The target was response regulator aspartate phosphatase.

Target sequence: MGETLRAEELINRGINVSKEIDNKEYLHRFLILEQMNKLSNTNELEKVVIEGIQYFEQNNLLDAVYEYTEKLAIRFHEENNYRKASEYFYQSTVSQKKSMEKGALK

Starting minibinder: MSRREREEFREIMRRVRRIKDRILDRLRERLREIDDDDDEGLRRLVEFFRELFAFFRFLRAIRRDPGEGAIAAAEELLEAAERLDRRVLR

Structure prediction before any mutation:
Amino acid sequence: MGETLRAEELINRGINVSKEIDNKEYLHRFLILEQMNKLSNTNELEKVVIEGIQYFEQNNLLDAVYEYTEKLAIRFHEENNYRKASEYFYQSTVSQKKSMEKGALK
Amino acid sequence: MSRREREEFREIMRRVRRIKDRILDRLRERLREIDDDDDEGLRRLVEFFRELFAFFRFLRAIRRDPGEGAIAAAEELLEAAERLDRRVLR
Repeated sequence: MGETLRAEELINRGINVSKEIDNKEYLHRFLILEQMNKLSNTNELEKVVIEGIQYFEQNNLLDAVYEYTEKLAIRFHEENNYRKASEYFYQSTVSQKKSMEKGALK
Repeated sequence: MSRREREEFREIMRRVRRIKDRILDRLRERLREIDDDDDEGLRRLVEFFRELFAFFRFLRAIRRDPGEGAIAAAEELLEAAERLDRRVLR
């Protein structure tokens, strides 16, 4: 319980610092982490993840795209929403493939 | 690793990549074909994705740090890819 409050404090500090230094990658990452730490309903998490991956794709941060789409897909799987789970899992695989193709070790 | 072992490792990993790409193509078609109200089909597809992601974690670990047993690990990865490929047809 106290660790959850500490995590909330660190996340809020991360959000504030990210805004102050105008680091949008970190801002989106912290906003997603905030929703995951709250155990918010999956629709709220989905909304924040969609905004984040739009930024990540535009900025070629493909590892972030597949990481967060996988986590979102798992959340929908836990709720037995198999259509959305499948779609986000597939989106994650596409981003992983693109990330691997860009790497020197492809 | 020696030069010969490095070349063998790369060859095995290329075969793994080709199978992975084939699996992904088939999954795209499966998602297009499957009806929204086919709950059992969708559930099985999600379970296949969960296994595929375990395979992806294994693949990334081998690529990042091949280690001393790299050939054996790559062969194990190839066998896993072949099992997944056979299952995606069902």

All structures and binding outcomes here are computational predictions, and none was measured.

## Design 1: L27P/L45D

Following L27P/L45D, the binder was predicted to bind far more weakly than the starting design, which remained the baseline. Binder L27 had made no lasting contact and L45 only grazed target S86. The variant could not be placed reliably, but a proline in helix 1 and a charge replacing leucine in helix 2 could each have disturbed the binder's fold.

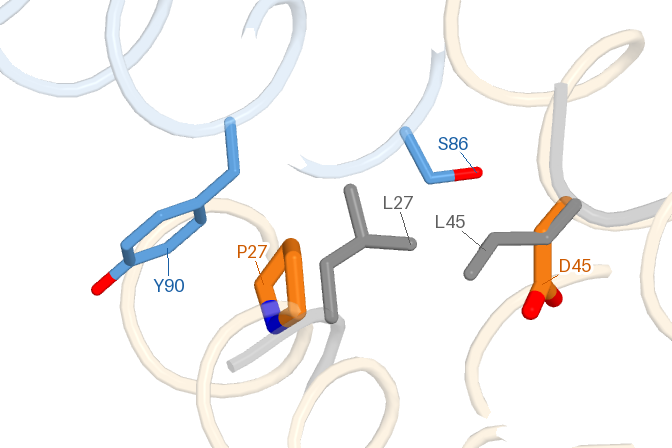
Binder L27P and L45D near target S86 and Y90, with old side chains in gray, new ones in orange and target residues in blue. Only one of the repeated predictions is pictured each time, with dashes for its possible hydrogen bonds; a bond that most other predictions lack is treated as absent in the text.

## Design 2: R17E/R57I

Swapping in R17E/R57I gave a much weaker predicted binder, with no dependable docked structure. Binder R17, in helix 1, had no regular partner, whereas R57, in helix 2, formed a salt bridge with target E70. Isoleucine cannot keep that pairing, a plausible cost, although the two substitutions were not separated here.

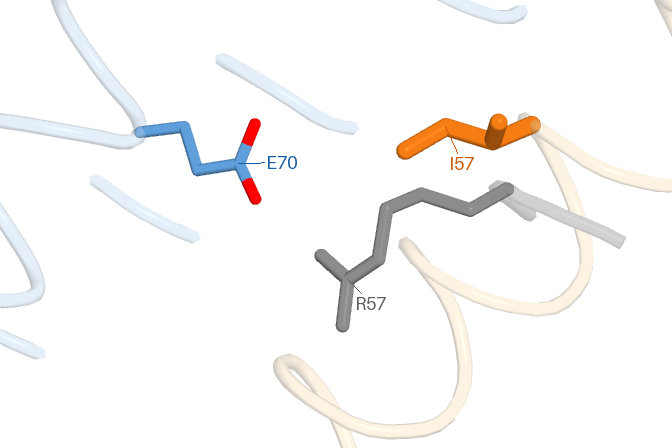
Binder R57I beside target E70.

## Design 3: R60Q/R63K

By the model's account, R60Q/R63K likely diminished binding sharply. In binder helix 2, R60 had rested against target Y66 and hydrogen-bonded to Q96, while R63 lay against target M100. Both replacements are shorter and lack arginine's guanidinium group, so they may have missed those partners, but the variant's position was too uncertain to tell.

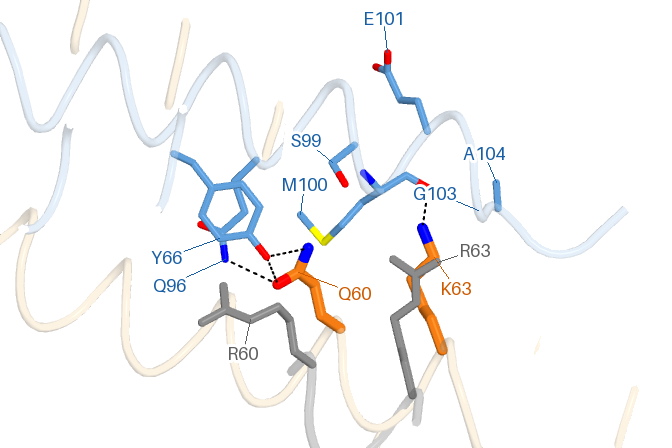
Binder R60Q and R63K among target residues including Y66, Q96 and M100.

## Design 4: D21E/F49Y

With D21E/F49Y, computed binding was far weaker and no convincing complex emerged. Binder D21, in helix 1, had only brushed target K97, but F49, in helix 2, nestled among target S86, F89, Y90 and T93. Tyrosine's hydroxyl may have lacked room or a partner there, though D21E could also have contributed.

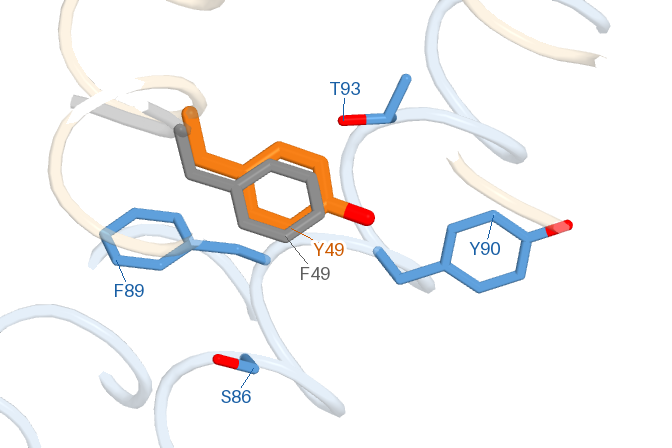
Binder F49Y with target S86, F89, Y90 and T93.

## Design 5: L31M/R60F

Introducing L31M/R60F left a far weaker binder in the prediction, without a settled orientation. Binder L31, in helix 1, had leaned on target S86 and Y90, where flexible methionine might fit less snugly. Phenylalanine at binder position 60 could in principle meet target Y66, but cannot supply the hydrogen bond to Q96.

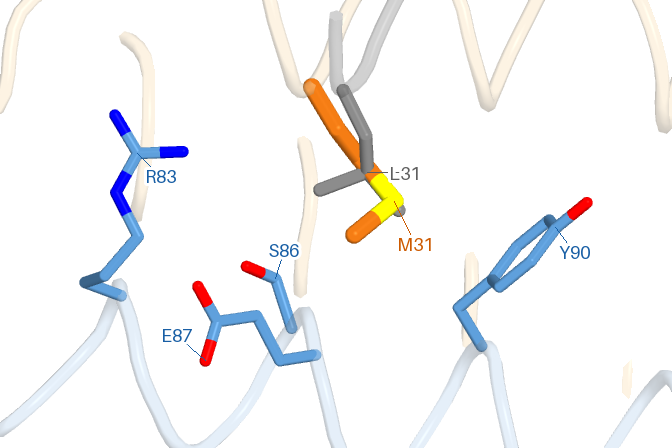
Binder L31M with target R83, S86, E87 and Y90.

## Design 6: R17S/L45Y

The model suggested that R17S/L45Y greatly reduced binding. The contacts offered little explanation: binder R17 had no consistent partner, L45 scarcely reached target S86, and the variant gave no trustworthy complex. Perhaps the bulkier tyrosine disturbed packing between the binder's helices.

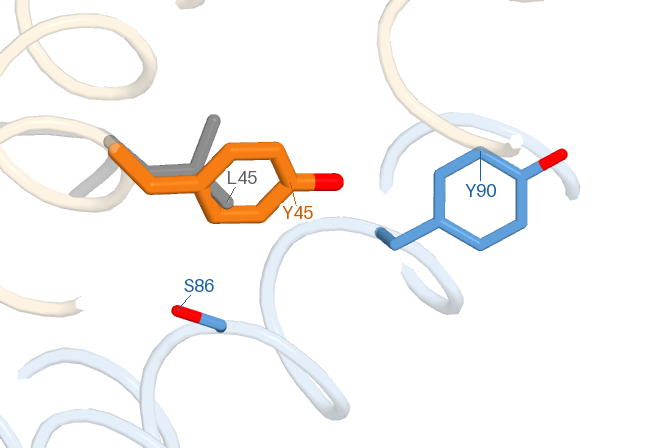
Binder L45Y near target S86 and Y90.

## Design 7: F49M/R50F

After F49M/R50F, the binder was expected to bind much more weakly. Binder M49 retained target S86, F89 and Y90 but lost T93. Its neighbor F50 still lay against target I74, H77 and F89, without arginine's hydrogen bond to H77. Binder D21 also came near the similarly charged target E101. Keeping these side chains nonpolar or making them so was apparently no guarantee of a good fit.

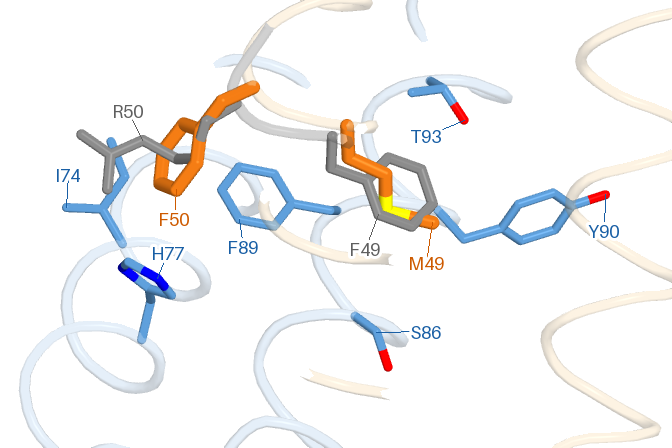
Binder F49M and R50F with target I74, H77, S86, F89, Y90 and T93.

## Design 8: R43M/R50N

Putting in R43M/R50N produced a weaker predicted binder. In binder helix 2, M43 met target Y82 as arginine had. The short N50, however, lost target I74 and the hydrogen bond to H77, only skimming H77 and F89, which made it the likelier culprit. Binder V46 also parted from target A85, and binder D21 approached the acidic target E101.

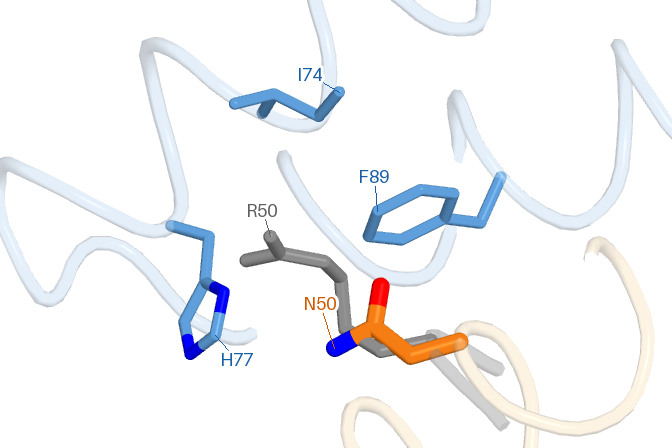
Binder R50N with target I74, H77 and F89.

## Design 9: R28I/F49Q

According to the model, R28I/F49Q likely weakened binding. Binder position 28, in helix 1, stayed against target Y90. Binder Q49 hydrogen-bonded to target S86 and kept F89 but gave up Y90 and T93, while binder L31 lost target S86. The new polar bond seemingly did not repay the loss of the ring's broad packing.

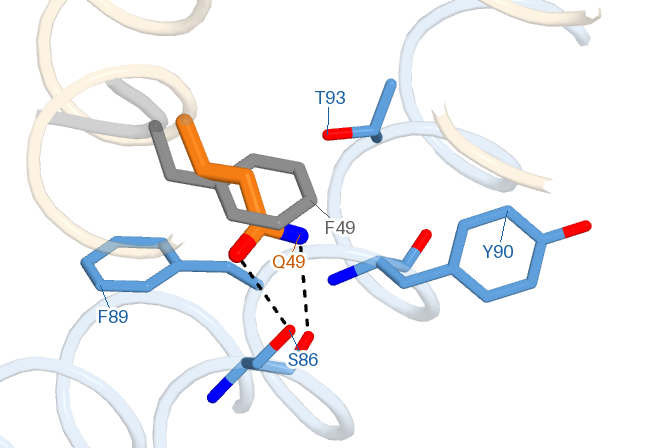
Binder F49Q with target S86, F89, Y90 and T93.

## Design 10: V16I/L24K

Following V16I/L24K, the binder was predicted to bind more strongly, and this became the baseline. Both sit in binder helix 1, where position 16 had no persistent target contact before or after. L24 had touched target T93 and K97; K24 instead lay against target Y90 and K97. Lysine's long chain and terminal charge can suit an aromatic neighbor, though I16 may have helped through the binder's own packing. The gain came despite binder F49 losing target T93 and binder R63 losing its packing against target M100.

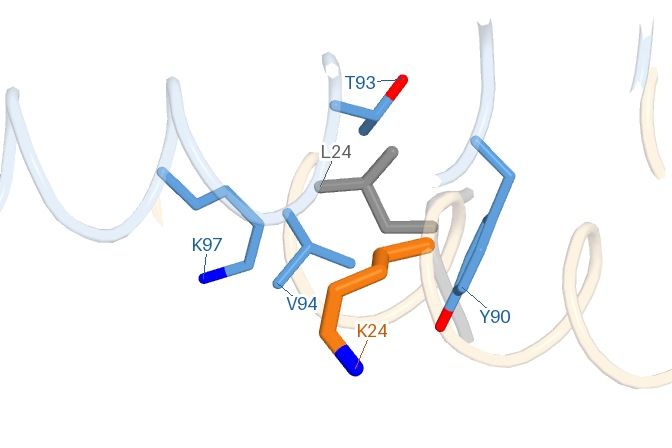
Binder L24K with target Y90, T93, V94 and K97.

## Design 11: F56L/R60L

Adding F56L/R60L to the new baseline made a much weaker predicted binder. In helix 2, binder F56 had covered target T93 and Q96, and leucine kept only Q96. Binder L60 hardly reached target Y66 and lost both M100 and the hydrogen bond to Q96. Binder K24 also left target Y90 and sat near the positive charge of target K97. The leucines were probably too short to hold this end together.

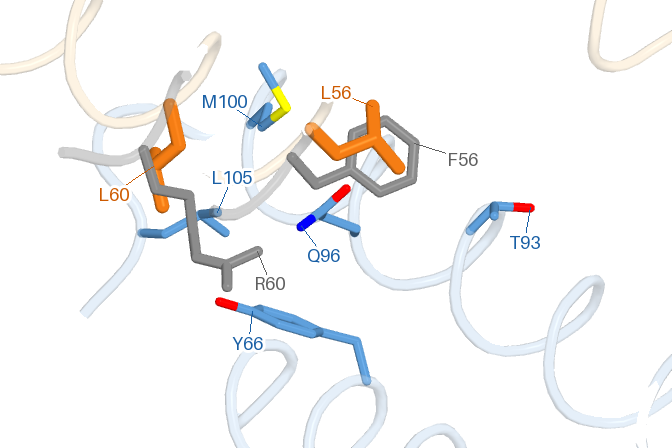
Binder F56L and R60L with target Y66, T93, Q96, M100 and L105.

## Design 12: F49I/R60M

The prediction for F49I/R60M was a large loss of binding, with no reliable placement. Binder F49 had spanned target S86, F89 and Y90, a surface that branched isoleucine would probably cover poorly. Methionine preserves much of binder R60's length, but not its ability to donate a hydrogen bond to target Q96.

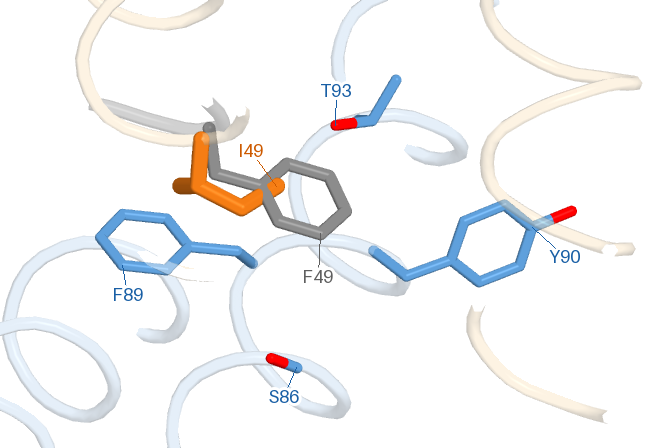
Binder F49I, laid onto the earlier design's pose, with target S86, F89, Y90 and T93.

## Design 13: D36E/F56Y

With D36E/F56Y, modelled binding fell far below the baseline. Binder D36, in a loop, had formed a salt bridge with target R83, and binder F56 had rested on target T93 and Q96. Both substitutions look conservative, yet each lengthens a side chain at the interface. Without a credible complex, the cause remained unresolved.

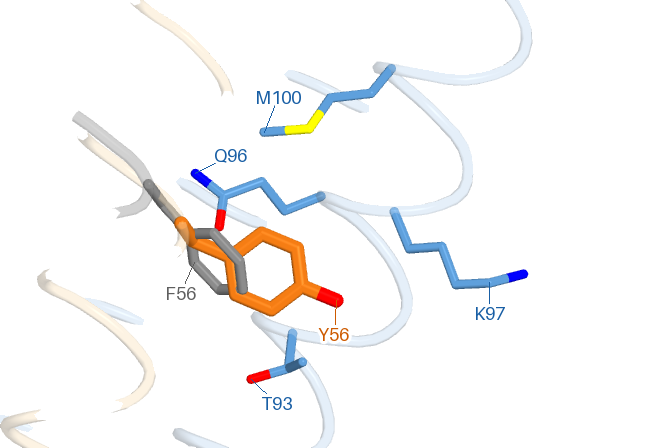
Binder F56Y with target T93, Q96, K97 and M100.

## Design 14: R28D/L42R

Swapping in R28D/L42R gave a weaker computed binder. Binder D28 kept target Y90 and added a hydrogen bond to it. R42, in binder helix 2, kept target Y82 and R83 and hydrogen-bonded to S86, and binder F49 regained target T93. However, binder L31 and I34 lost their backbone hydrogen bonds to target R83, and L31 lost S86. The incoming arginine may have displaced the like-charged R83, costing more than the new bonds returned.

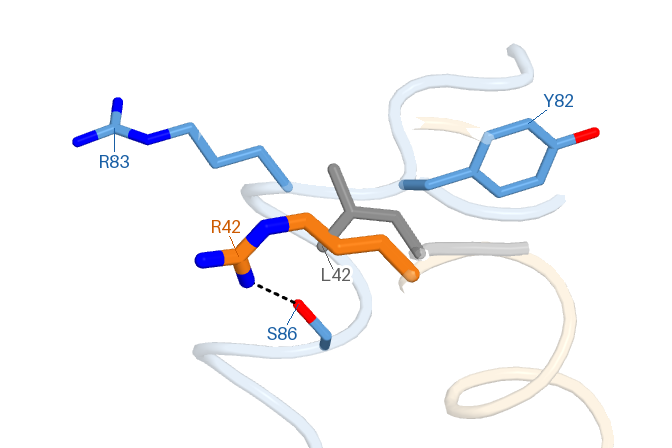
Binder L42R with target Y82, R83 and S86.

## Design 15: D21K/R28M

From what the model said, D21K/R28M likely diminished binding. In the baseline, binder D21 lay against target K97 and formed a salt bridge with it, despite the nearby acidic target E101. K21 held no stable contact, while binder M28 still met target Y90. The lost salt bridge was the simplest explanation, though not an isolated one.

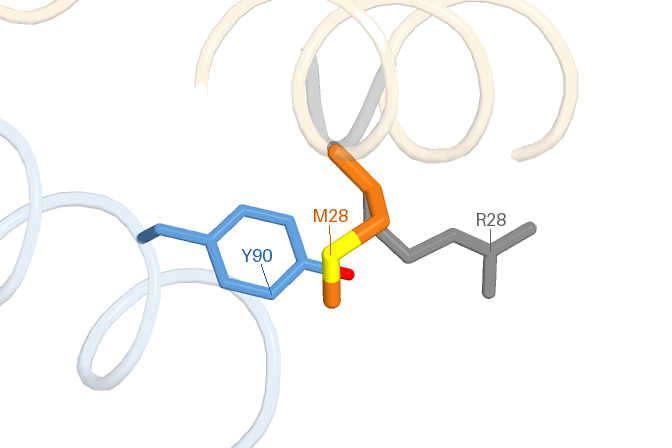
Binder R28M beside target Y90.

## Design 16: R17E/V46I

After R17E/V46I, predicted binding was stronger, and both substitutions joined the baseline. In binder helix 2, I46 kept target H77, Y82, S86 and F89, though not A85; its extra carbon may have filled this largely aromatic site better. Binder D39 gained target Y82 and binder F56 gained target M100, while binder R50 stopped packing against target H77 and F89.

Binder position 17, previously without a partner, now placed a negative charge near target E101, which would not explain a gain. Its acceptance here hinted that R57I had caused the loss in design 2, although the backgrounds differed.

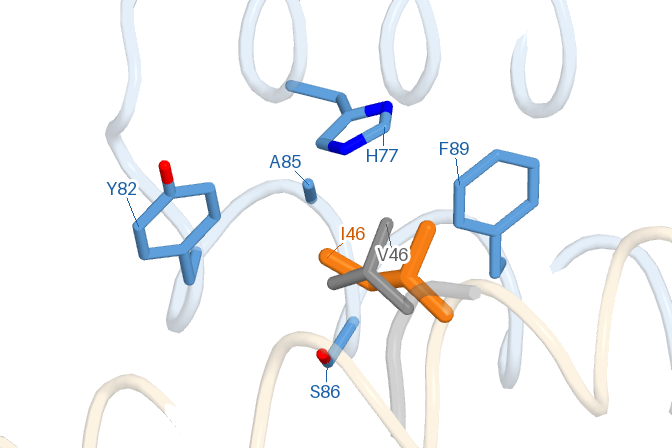
Binder V46I with target H77, Y82, A85, S86 and F89.

## Design 17: F49L/F56M

Introducing F49L/F56M left a far weaker predicted binder that could not be docked with confidence. Binder F49 had covered target S86, F89 and Y90, and binder F56 had covered target T93, Q96 and M100. Both replacements remain hydrophobic, suggesting that the size and flatness of at least one ring mattered.

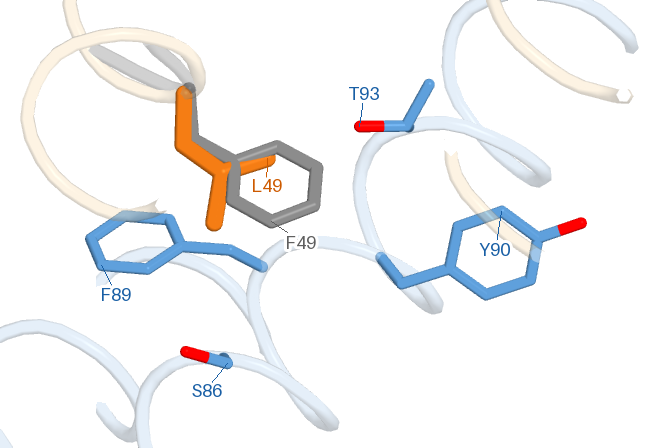
Binder F49L, laid onto the earlier design's pose, with target S86, F89, Y90 and T93.

## Design 18: I34F/F56Y

The model indicated that I34F/F56Y likely reduced binding greatly. The contacts did not explain it: F34, in the binder's loop, kept the backbone hydrogen bond to target R83, and binder Y56 kept target T93, Q96 and M100. F56Y also featured in design 13, so burying its hydroxyl may be costly, but it was never tested alone.

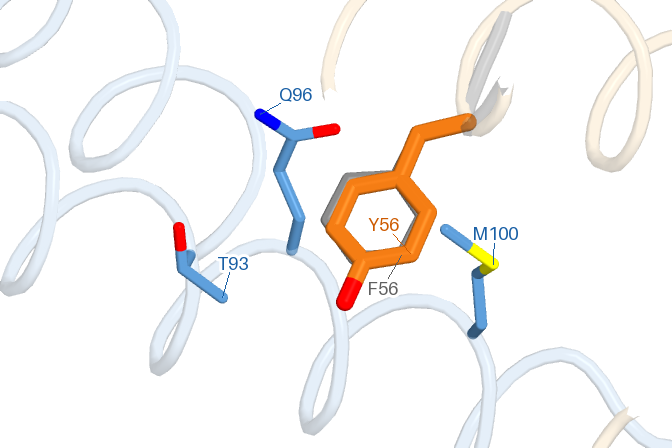
Binder F56Y with target T93, Q96 and M100.

## What the target favors

The best was design 16, carrying V16I/R17E/L24K/V46I, with a confidently modelled interface and far stronger predicted binding than the start.

Final sequence: MSRREREEFREIMRRIERIKDRIKDRLRERLREIDDDDDEGLRRLIEFFRELFAFFRFLRAIRRDPGEGAIAAAEELLEAAERLDRRVLR

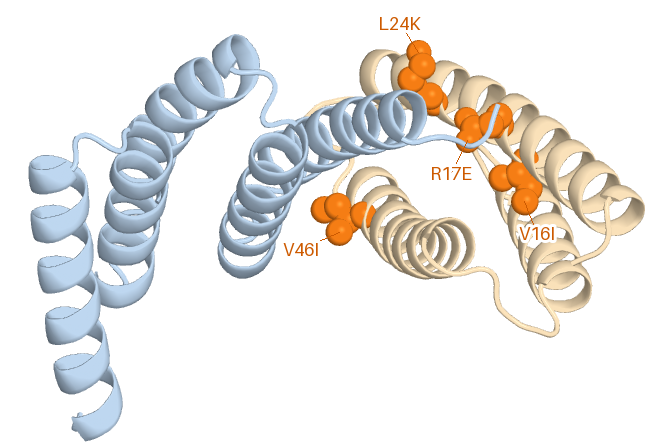
The final complex, with the target in pale blue, the binder in pale orange and side chains that differ from the start as orange spheres.

The predictions favor a hydrophobic ridge along binder helix 2: leucine at 42 against target Y82 and R83, isoleucine at 46 among target H77, Y82, S86 and F89, and phenylalanines at 49, 53 and 56 following the target helix from S86 to M100. Binder F53 was never varied, so its role rests on contacts alone. From helix 1, binder K24, L27, R28 and L31 supply long or nonpolar side chains around target Y90.

Around this core, they favor specific polar partners: binder D36 and the backbone of L31 and I34 holding target R83, an acid at binder 21 facing target K97, and arginine at binder 60 reaching target Y66, Q96 and M100.

Substitutions always came in pairs, so individual preferences remain inferences. Still, every design that replaced binder F49, F56 or R60 was predicted to bind more weakly, as were those replacing R28 or R50, although R50 made no steady contact in the final complex. The predictions argue against shrinking or hydroxylating those rings, shortening those arginines, crowding target R83 with positive charge, or putting proline into helix 1.